User: Which surface does this nanobody cover on its target, a HicA-family addiction module toxin from Enterobacterales?

Target: MFLKKLTPLKYDEVIRGLKKMGFEIKPKTGTSHEQWVLKNSKGKWVVTVDKHHAPFSRDLIKSMAKQAGLKDRHFHALCRGDATLEDIGFQIIS

Starting binder: QLQLVESGGGLVQAGGSLRLSCTASGFAYIMGWFRQGPGKEREFVASIDTINGYTNYADSVKGRFTISRDNAKNTLYLQMNSLKSEDTAVYYCAATTRNPPFIGTSPISYDYWGKGTRVTVSS

The predicted pose of the binder on its target:
Amino acid sequence: MFLKKLTPLKYDEVIRGLKKMGFEIKPKTGTSHEQWVLKNSKGKWVVTVDKHHAPFSRDLIKSMAKQAGLKDRHFHALCRGDATLEDIGFQIIS
Amino acid sequence: QLQLVESGGGLVQAGGSLRLSCTASGFAYIMGWFRQGPGKEREFVASIDTINGYTNYADSVKGRFTISRDNAKNTLYLQMNSLKSEDTAVYYCAATTRNPPFIGTSPISYDYWGKGTRVTVSS
């Protein structure tokens, strides 16, 4: 399941992954980059997504995975639709 | 590469107590304990968020085990009280340098592992 190369991700694939994790897009306030925010009892996470760089290459995927708090291959698999949060070993915190 | 070294395992009678230690060579966002009993898969025991102290326990150990951390020493502890024969296992220290917004209860969500320390609970 997680042995695939980090192939490029389309914008819609990244958004799919972020939504599965529970991220919500923050309204723009004078920037060209989207900010996707998740907040829960553990803290706050922000993933920056620049639509103009899609399809996202390996380095950008790794950057977004780090911002999301996930291993690179786990983030990639969520975005591709190859895995659920349970498949990568997590339960959502409300 | 983060290195984790467990210690404190041994033989203890049922009802007894034992404290496991795990020294980390560097920073980790989440540290935890897993265990593997004879013929069983590695299972989650407890975890702690090193920044805010958020803890999580498997149902089977709640009220008996306490996870804690000494930040100055980069050392993780597991205080095990009221030990039962079913607690017999190799106990593994685990850590991740990623900061997930979720509770990680599967081995696949952790990046670094110790070699384990054996705990045997005799009746």

Advisor: It covers a hydrophobic patch around target Met21, Trp45, Leu70 and Phe90, bordered by Lys42, Lys71 and the C-terminal tail. Numbering runs sequentially along each chain, without an antibody scheme. All structures here are modelled, and the binding effects are predicted from them, not measured. Each round mutates the reference, the best binder so far.

User: What happens to binding with N99T?

Advisor: It is predicted to go down. Threonine keeps the backbone hydrogen bond to target Trp45 but loses asparagine's packing against it. Other contacts shift too, including the loss of binder Ile108's bond to target Lys71, so the cause is unclear.

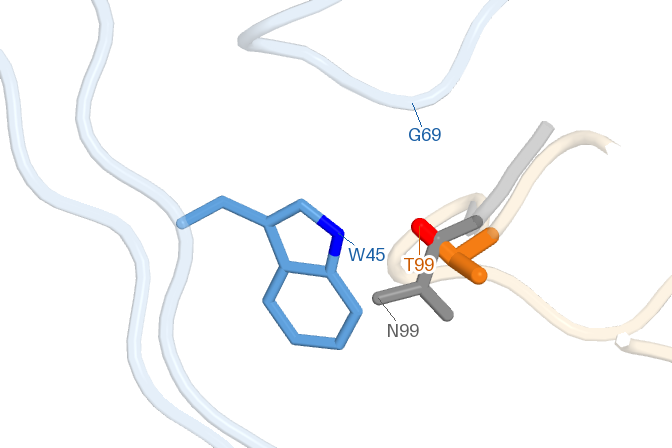
N99T, with the old side chain gray, the new one orange, and target Trp45 and Gly69 blue. Here and below, any dashes link polar atoms that lie close in one sampled model; the text counts only contacts that most of the models share.

User: Is binding diminished by I108Q?

Advisor: No, it is predicted to be about the same. Glutamine gives up target Phe2 and His74, keeps Ile88 and hydrogen-bonds to the Asp87 backbone, plausibly an even trade.

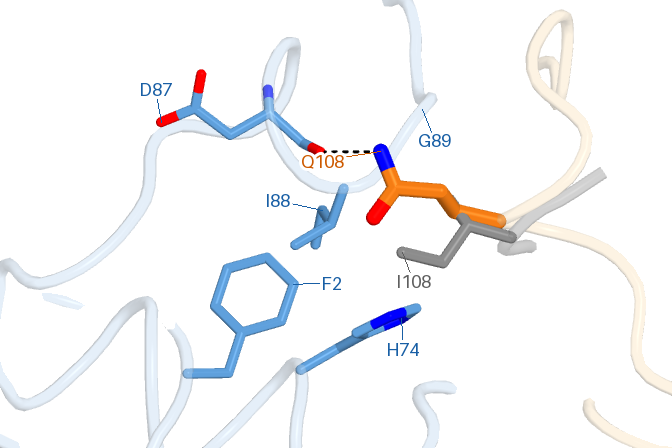
I108Q with target Phe2, His74, Asp87 and Ile88.

User: Suppose R98D+P101Y is introduced. What happens?

Advisor: Predicted binding weakens sharply. In the reference, binder Arg98 forms a salt bridge with target Asp72, while binder Pro101 nestles against target Met21, Leu38 and Trp45. Neither replacement can be placed reliably. Charge repulsion and crowding are both possible, but cannot be separated here.

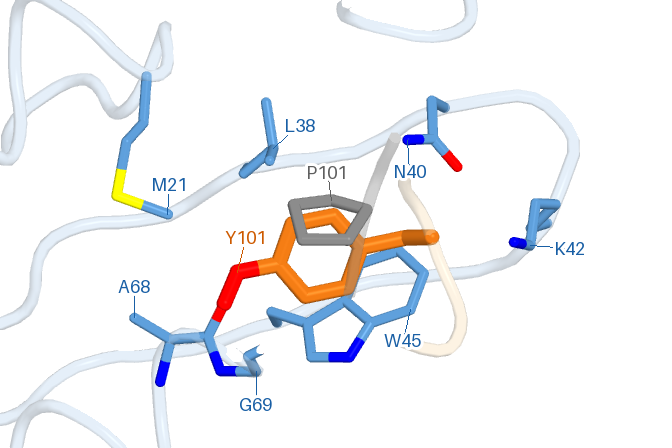
P101Y with target Met21, Leu38, Asn40 and Trp45.

User: Does P101I+F102K reduce the binder's hold?

Advisor: Yes, the predicted hold is greatly reduced, and the modelled pose is uncertain. The pair removes proline's rigid ring and puts a charge where phenylalanine meets target Met21, Leu70, Leu85, Phe90 and Ile92. Either mutation could disrupt this hydrophobic fit.

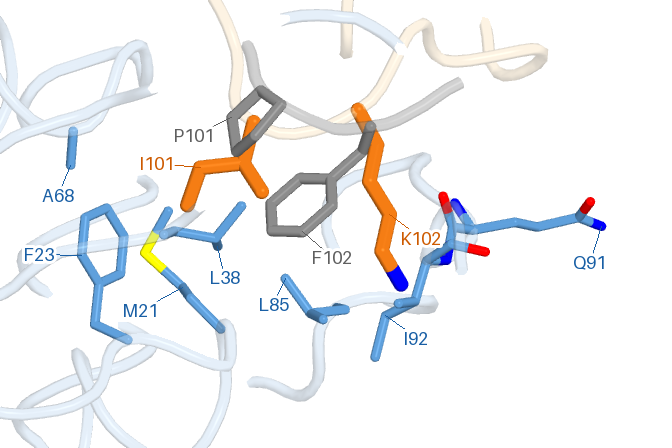
P101I+F102K laid onto the reference pose, with target Met21, Leu38, Leu85 and Ile92.

User: What does Y54E do to binding?

Advisor: It is expected to stay put. Tyrosine rests against target Lys42, whereas glutamate only grazes it, forming no salt bridge despite the opposite charge.

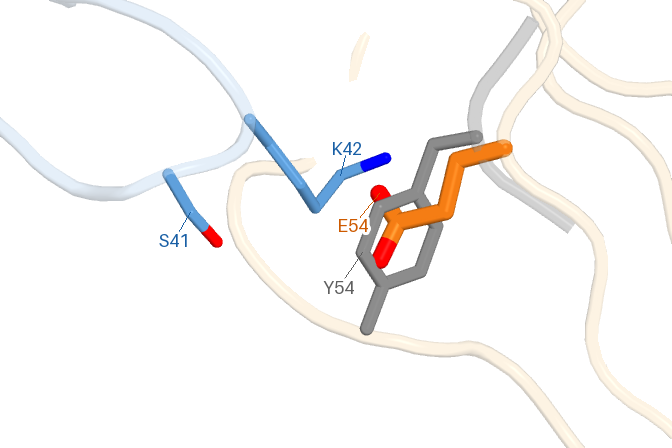
Y54E with target Ser41 and Lys42.

User: Is binding diminished with R98M+I108Y?

Advisor: No, modelled binding is essentially undiminished. Methionine retains packing on target Lys71 without the Asp72 salt bridge, and tyrosine retains only target Ile88. The bridge therefore looks dispensable, although new target Lys42 contacts elsewhere may compensate.

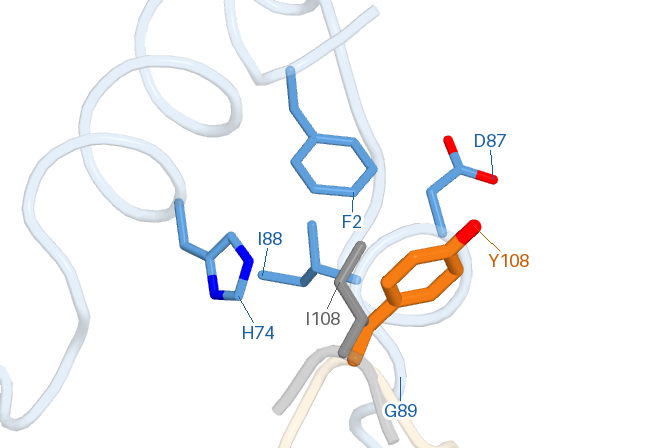
I108Y with target Phe2, His74 and Ile88.

User: Suppose the binder carries Y54G+I108Y. What follows?

Advisor: Binding is predicted to weaken. Glycine has no side chain to lean on target Lys42, and binder Asn52 loses its bond to that residue's backbone. Binder Tyr108 contacts target Phe2 but not His74 or Ile88, so either site could contribute.

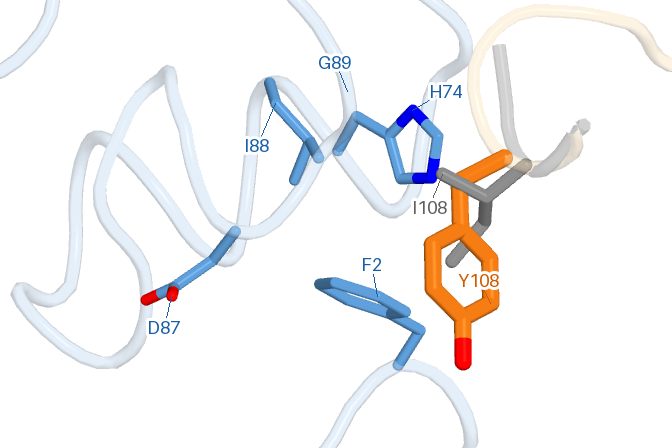
I108Y with target Phe2, His74, Asp87 and Ile88.

User: Does S106H loosen the hold?

Advisor: No, the computed hold hardly changes. Histidine lies against target Gly89 just as serine does, and its larger ring finds no additional partner.

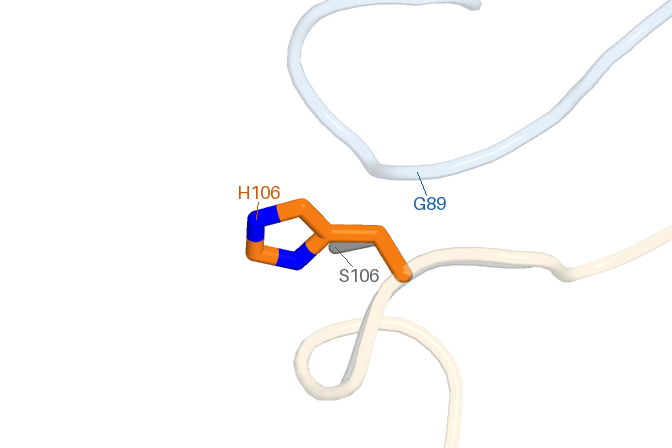
S106H with target Gly89.

User: What happens to binding with N99D+D111K?

Advisor: It is predicted to fall. Binder Asp99 gains a salt bridge to target Lys42 but stops packing on Trp45. Meanwhile, binder Lys111 replaces the salt bridge to target Lys71 with a like charge. Together, the losses seem to outweigh the gain.

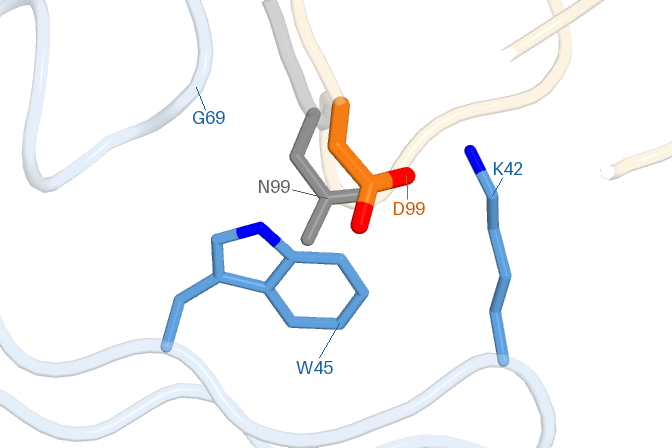
N99D with target Lys42, Trp45 and Gly69.

User: Is binding diminished by R98Y?

Advisor: No, predicted binding is enhanced, and this becomes the reference. Tyrosine keeps arginine's packing on target Leu70 and Lys71 while giving up the Leu70 hydrogen bond and Asp72 salt bridge. Binder Asn99 gains a backbone bond with target Gly69, and binder Pro100 reaches target Leu70. An aromatic ring may help the neighbouring loop settle.

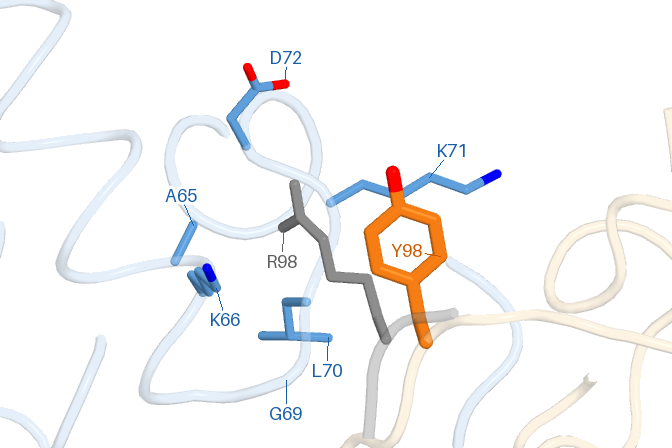
R98Y with target Gly69, Leu70, Lys71 and Asp72.

User: Suppose I108L is added. What happens?

Advisor: Little change is predicted. Leucine preserves the hydrophobic contact with target Ile88, and losing isoleucine's contact with target Gly89 appears to cost little.

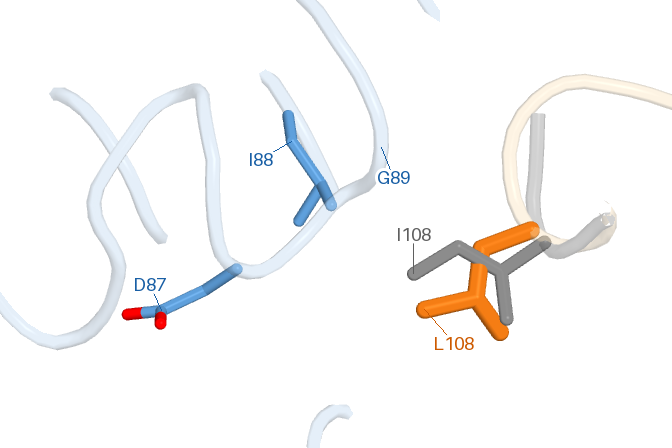
I108L with target Asp87, Ile88 and Gly89.

User: Does I103V reduce the hold?

Advisor: No, the modelled hold is much the same. Though one carbon smaller, valine keeps both the backbone pairing with target Gln91 and the packing against Ile93.

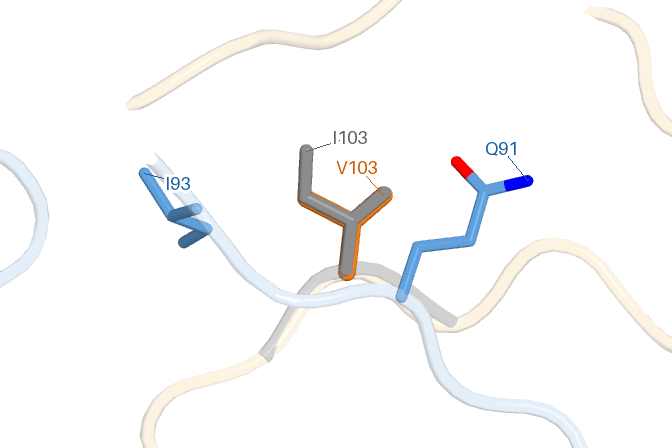
I103V with target Gln91 and Ile93.

User: What does S106G do to binding?

Advisor: It is predicted to go up, so S106G joins R98Y in the reference. Serine's packing on target Gly89 gives way to a hydrogen bond between the backbones. Glycine's conformational freedom may allow that approach, which neither serine nor histidine achieves.

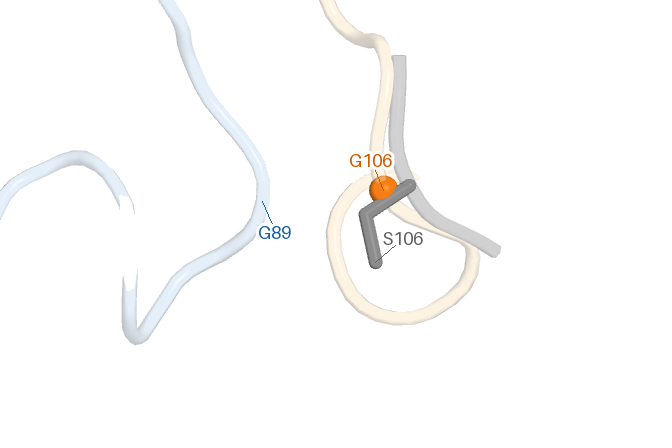
S106G with target Gly89.

User: Is binding diminished with I30V+S109A?

Advisor: No, it is expected to stay level. Binder position 30 only brushes target Lys42 either way. Alanine loses serine's hydrogen bond to target Gly89 but still sits against Gly89 and Phe90, suggesting that this packing suffices.

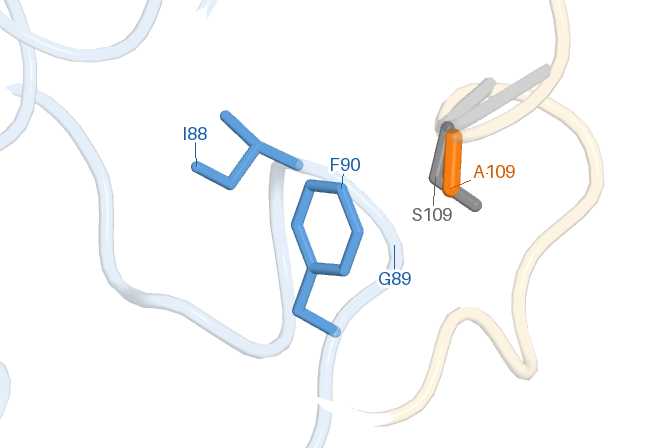
S109A with target Ile88, Gly89 and Phe90.

User: Suppose P100F is introduced. How does binding respond?

Advisor: The prediction shows little change. Phenylalanine keeps proline's contacts with target Lys42 and Phe90, exchanging packing on Gly69 and Leu70 for a backbone bond to Gly69. Proline seems optional here.

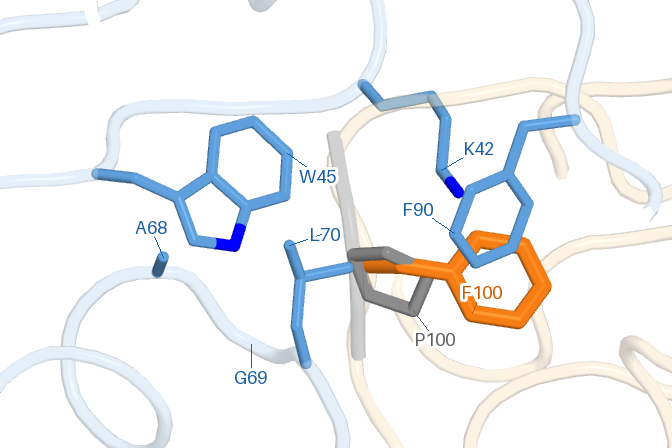
P100F with target Lys42, Gly69, Leu70 and Phe90.

User: Does Y98F+I108R weaken the hold?

Advisor: No, the predicted hold is about equal. Phenylalanine covers target Gly69, Leu70 and Lys71 as tyrosine does, suggesting the hydroxyl is unnecessary. Arginine maintains contact with target Ile88 and adds a bond to the Asp87 backbone.

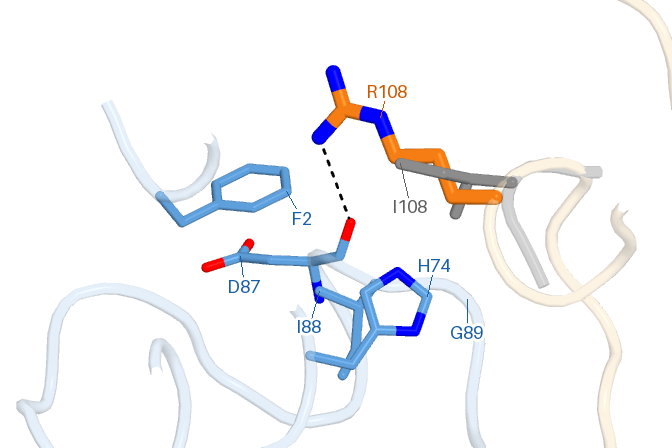
I108R with target Asp87, Ile88 and Gly89.

User: What happens with P101Y alone?

Advisor: Predicted binding drops steeply. Proline fits against target Leu38 and Trp45, with its backbone bonded to Asn40, while tyrosine yields no dependable pose. The site probably needs proline's compactness, its backbone constraint, or both.

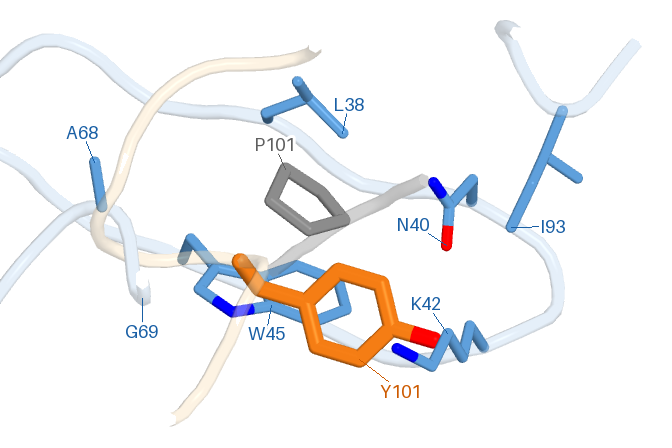
P101Y laid onto the reference pose, with target Leu38, Asn40 and Trp45.

User: Is binding diminished by I103L+G104L?

Advisor: No, computed binding is enhanced, and both mutations enter the reference. Binder Leu103 keeps isoleucine's contacts and adds packing on target Gln91. Binder Leu104 rests on target Phe90, which glycine scarcely reaches, and binder Thr105 gains a hydrogen bond to target Gln91. Fuller coverage of the tail may explain the gain, but neither mutation can be credited alone.

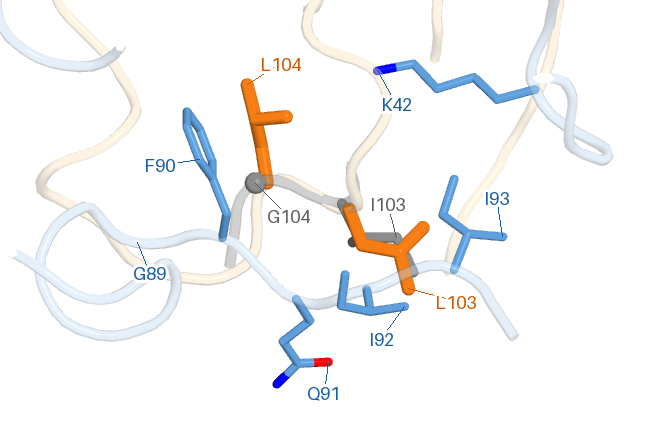
I103L+G104L with target Phe90, Gln91 and Ile93.

User: Suppose T105N+D111W is added. What happens?

Advisor: Binding is predicted to weaken greatly. Asparagine keeps threonine's hydrogen bonds but loses its packing on target Gln91. Tryptophan touches target Lys71 but cannot replace aspartate's salt bridge. Either loss could matter.

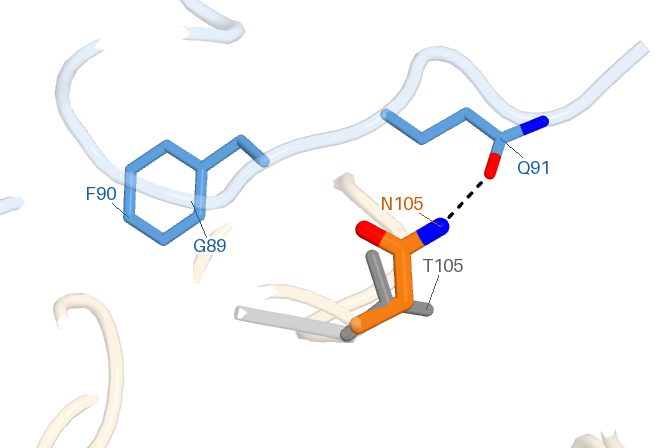
T105N with target Gly89, Phe90 and Gln91.

User: Which design is best overall?

Advisor: R98Y+I103L+G104L+S106G, whose interface is confidently modelled and whose predicted binding is far better than the starting binder's.

Its sequence: QLQLVESGGGLVQAGGSLRLSCTASGFAYIMGWFRQGPGKEREFVASIDTINGYTNYADSVKGRFTISRDNAKNTLYLQMNSLKSEDTAVYYCAATTYNPPFLLTGPISYDYWGKGTRVTVSS

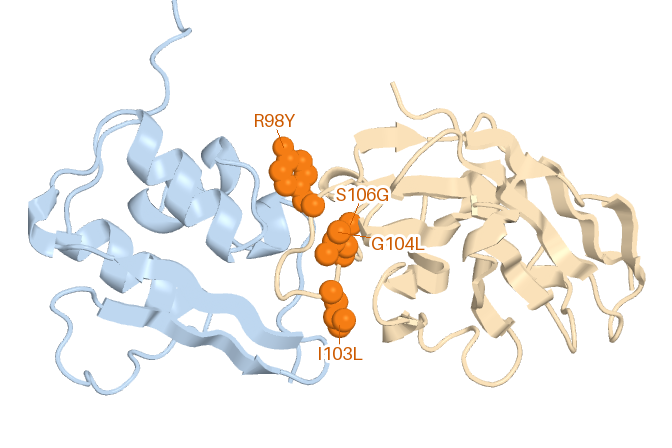
The final complex, with the target pale blue, the binder pale orange and the mutated side chains as orange spheres.

User: What does this target want from a binder?

Advisor: The predictions favor a loop that combines hydrophobic packing with backbone hydrogen bonds. At its centre, binder Pro101 fits target Leu38 and Trp45, and binder Phe102 fills the patch around target Met21 and Phe90. They also favor an aromatic ring at binder position 98, leucines together at 103 and 104, and glycine at 106 against the target's tail.

Binder Thr105 and Asp111 look worth keeping, the latter for target Lys71, though that evidence comes from paired mutations. Binder position 108 accepts varied side chains, and 100 and 109 show some latitude.

The changes to avoid in the binder are tyrosine at 101 and threonine at 99 and, less certainly, a charge at 102, an acid at 98 or glycine at 54.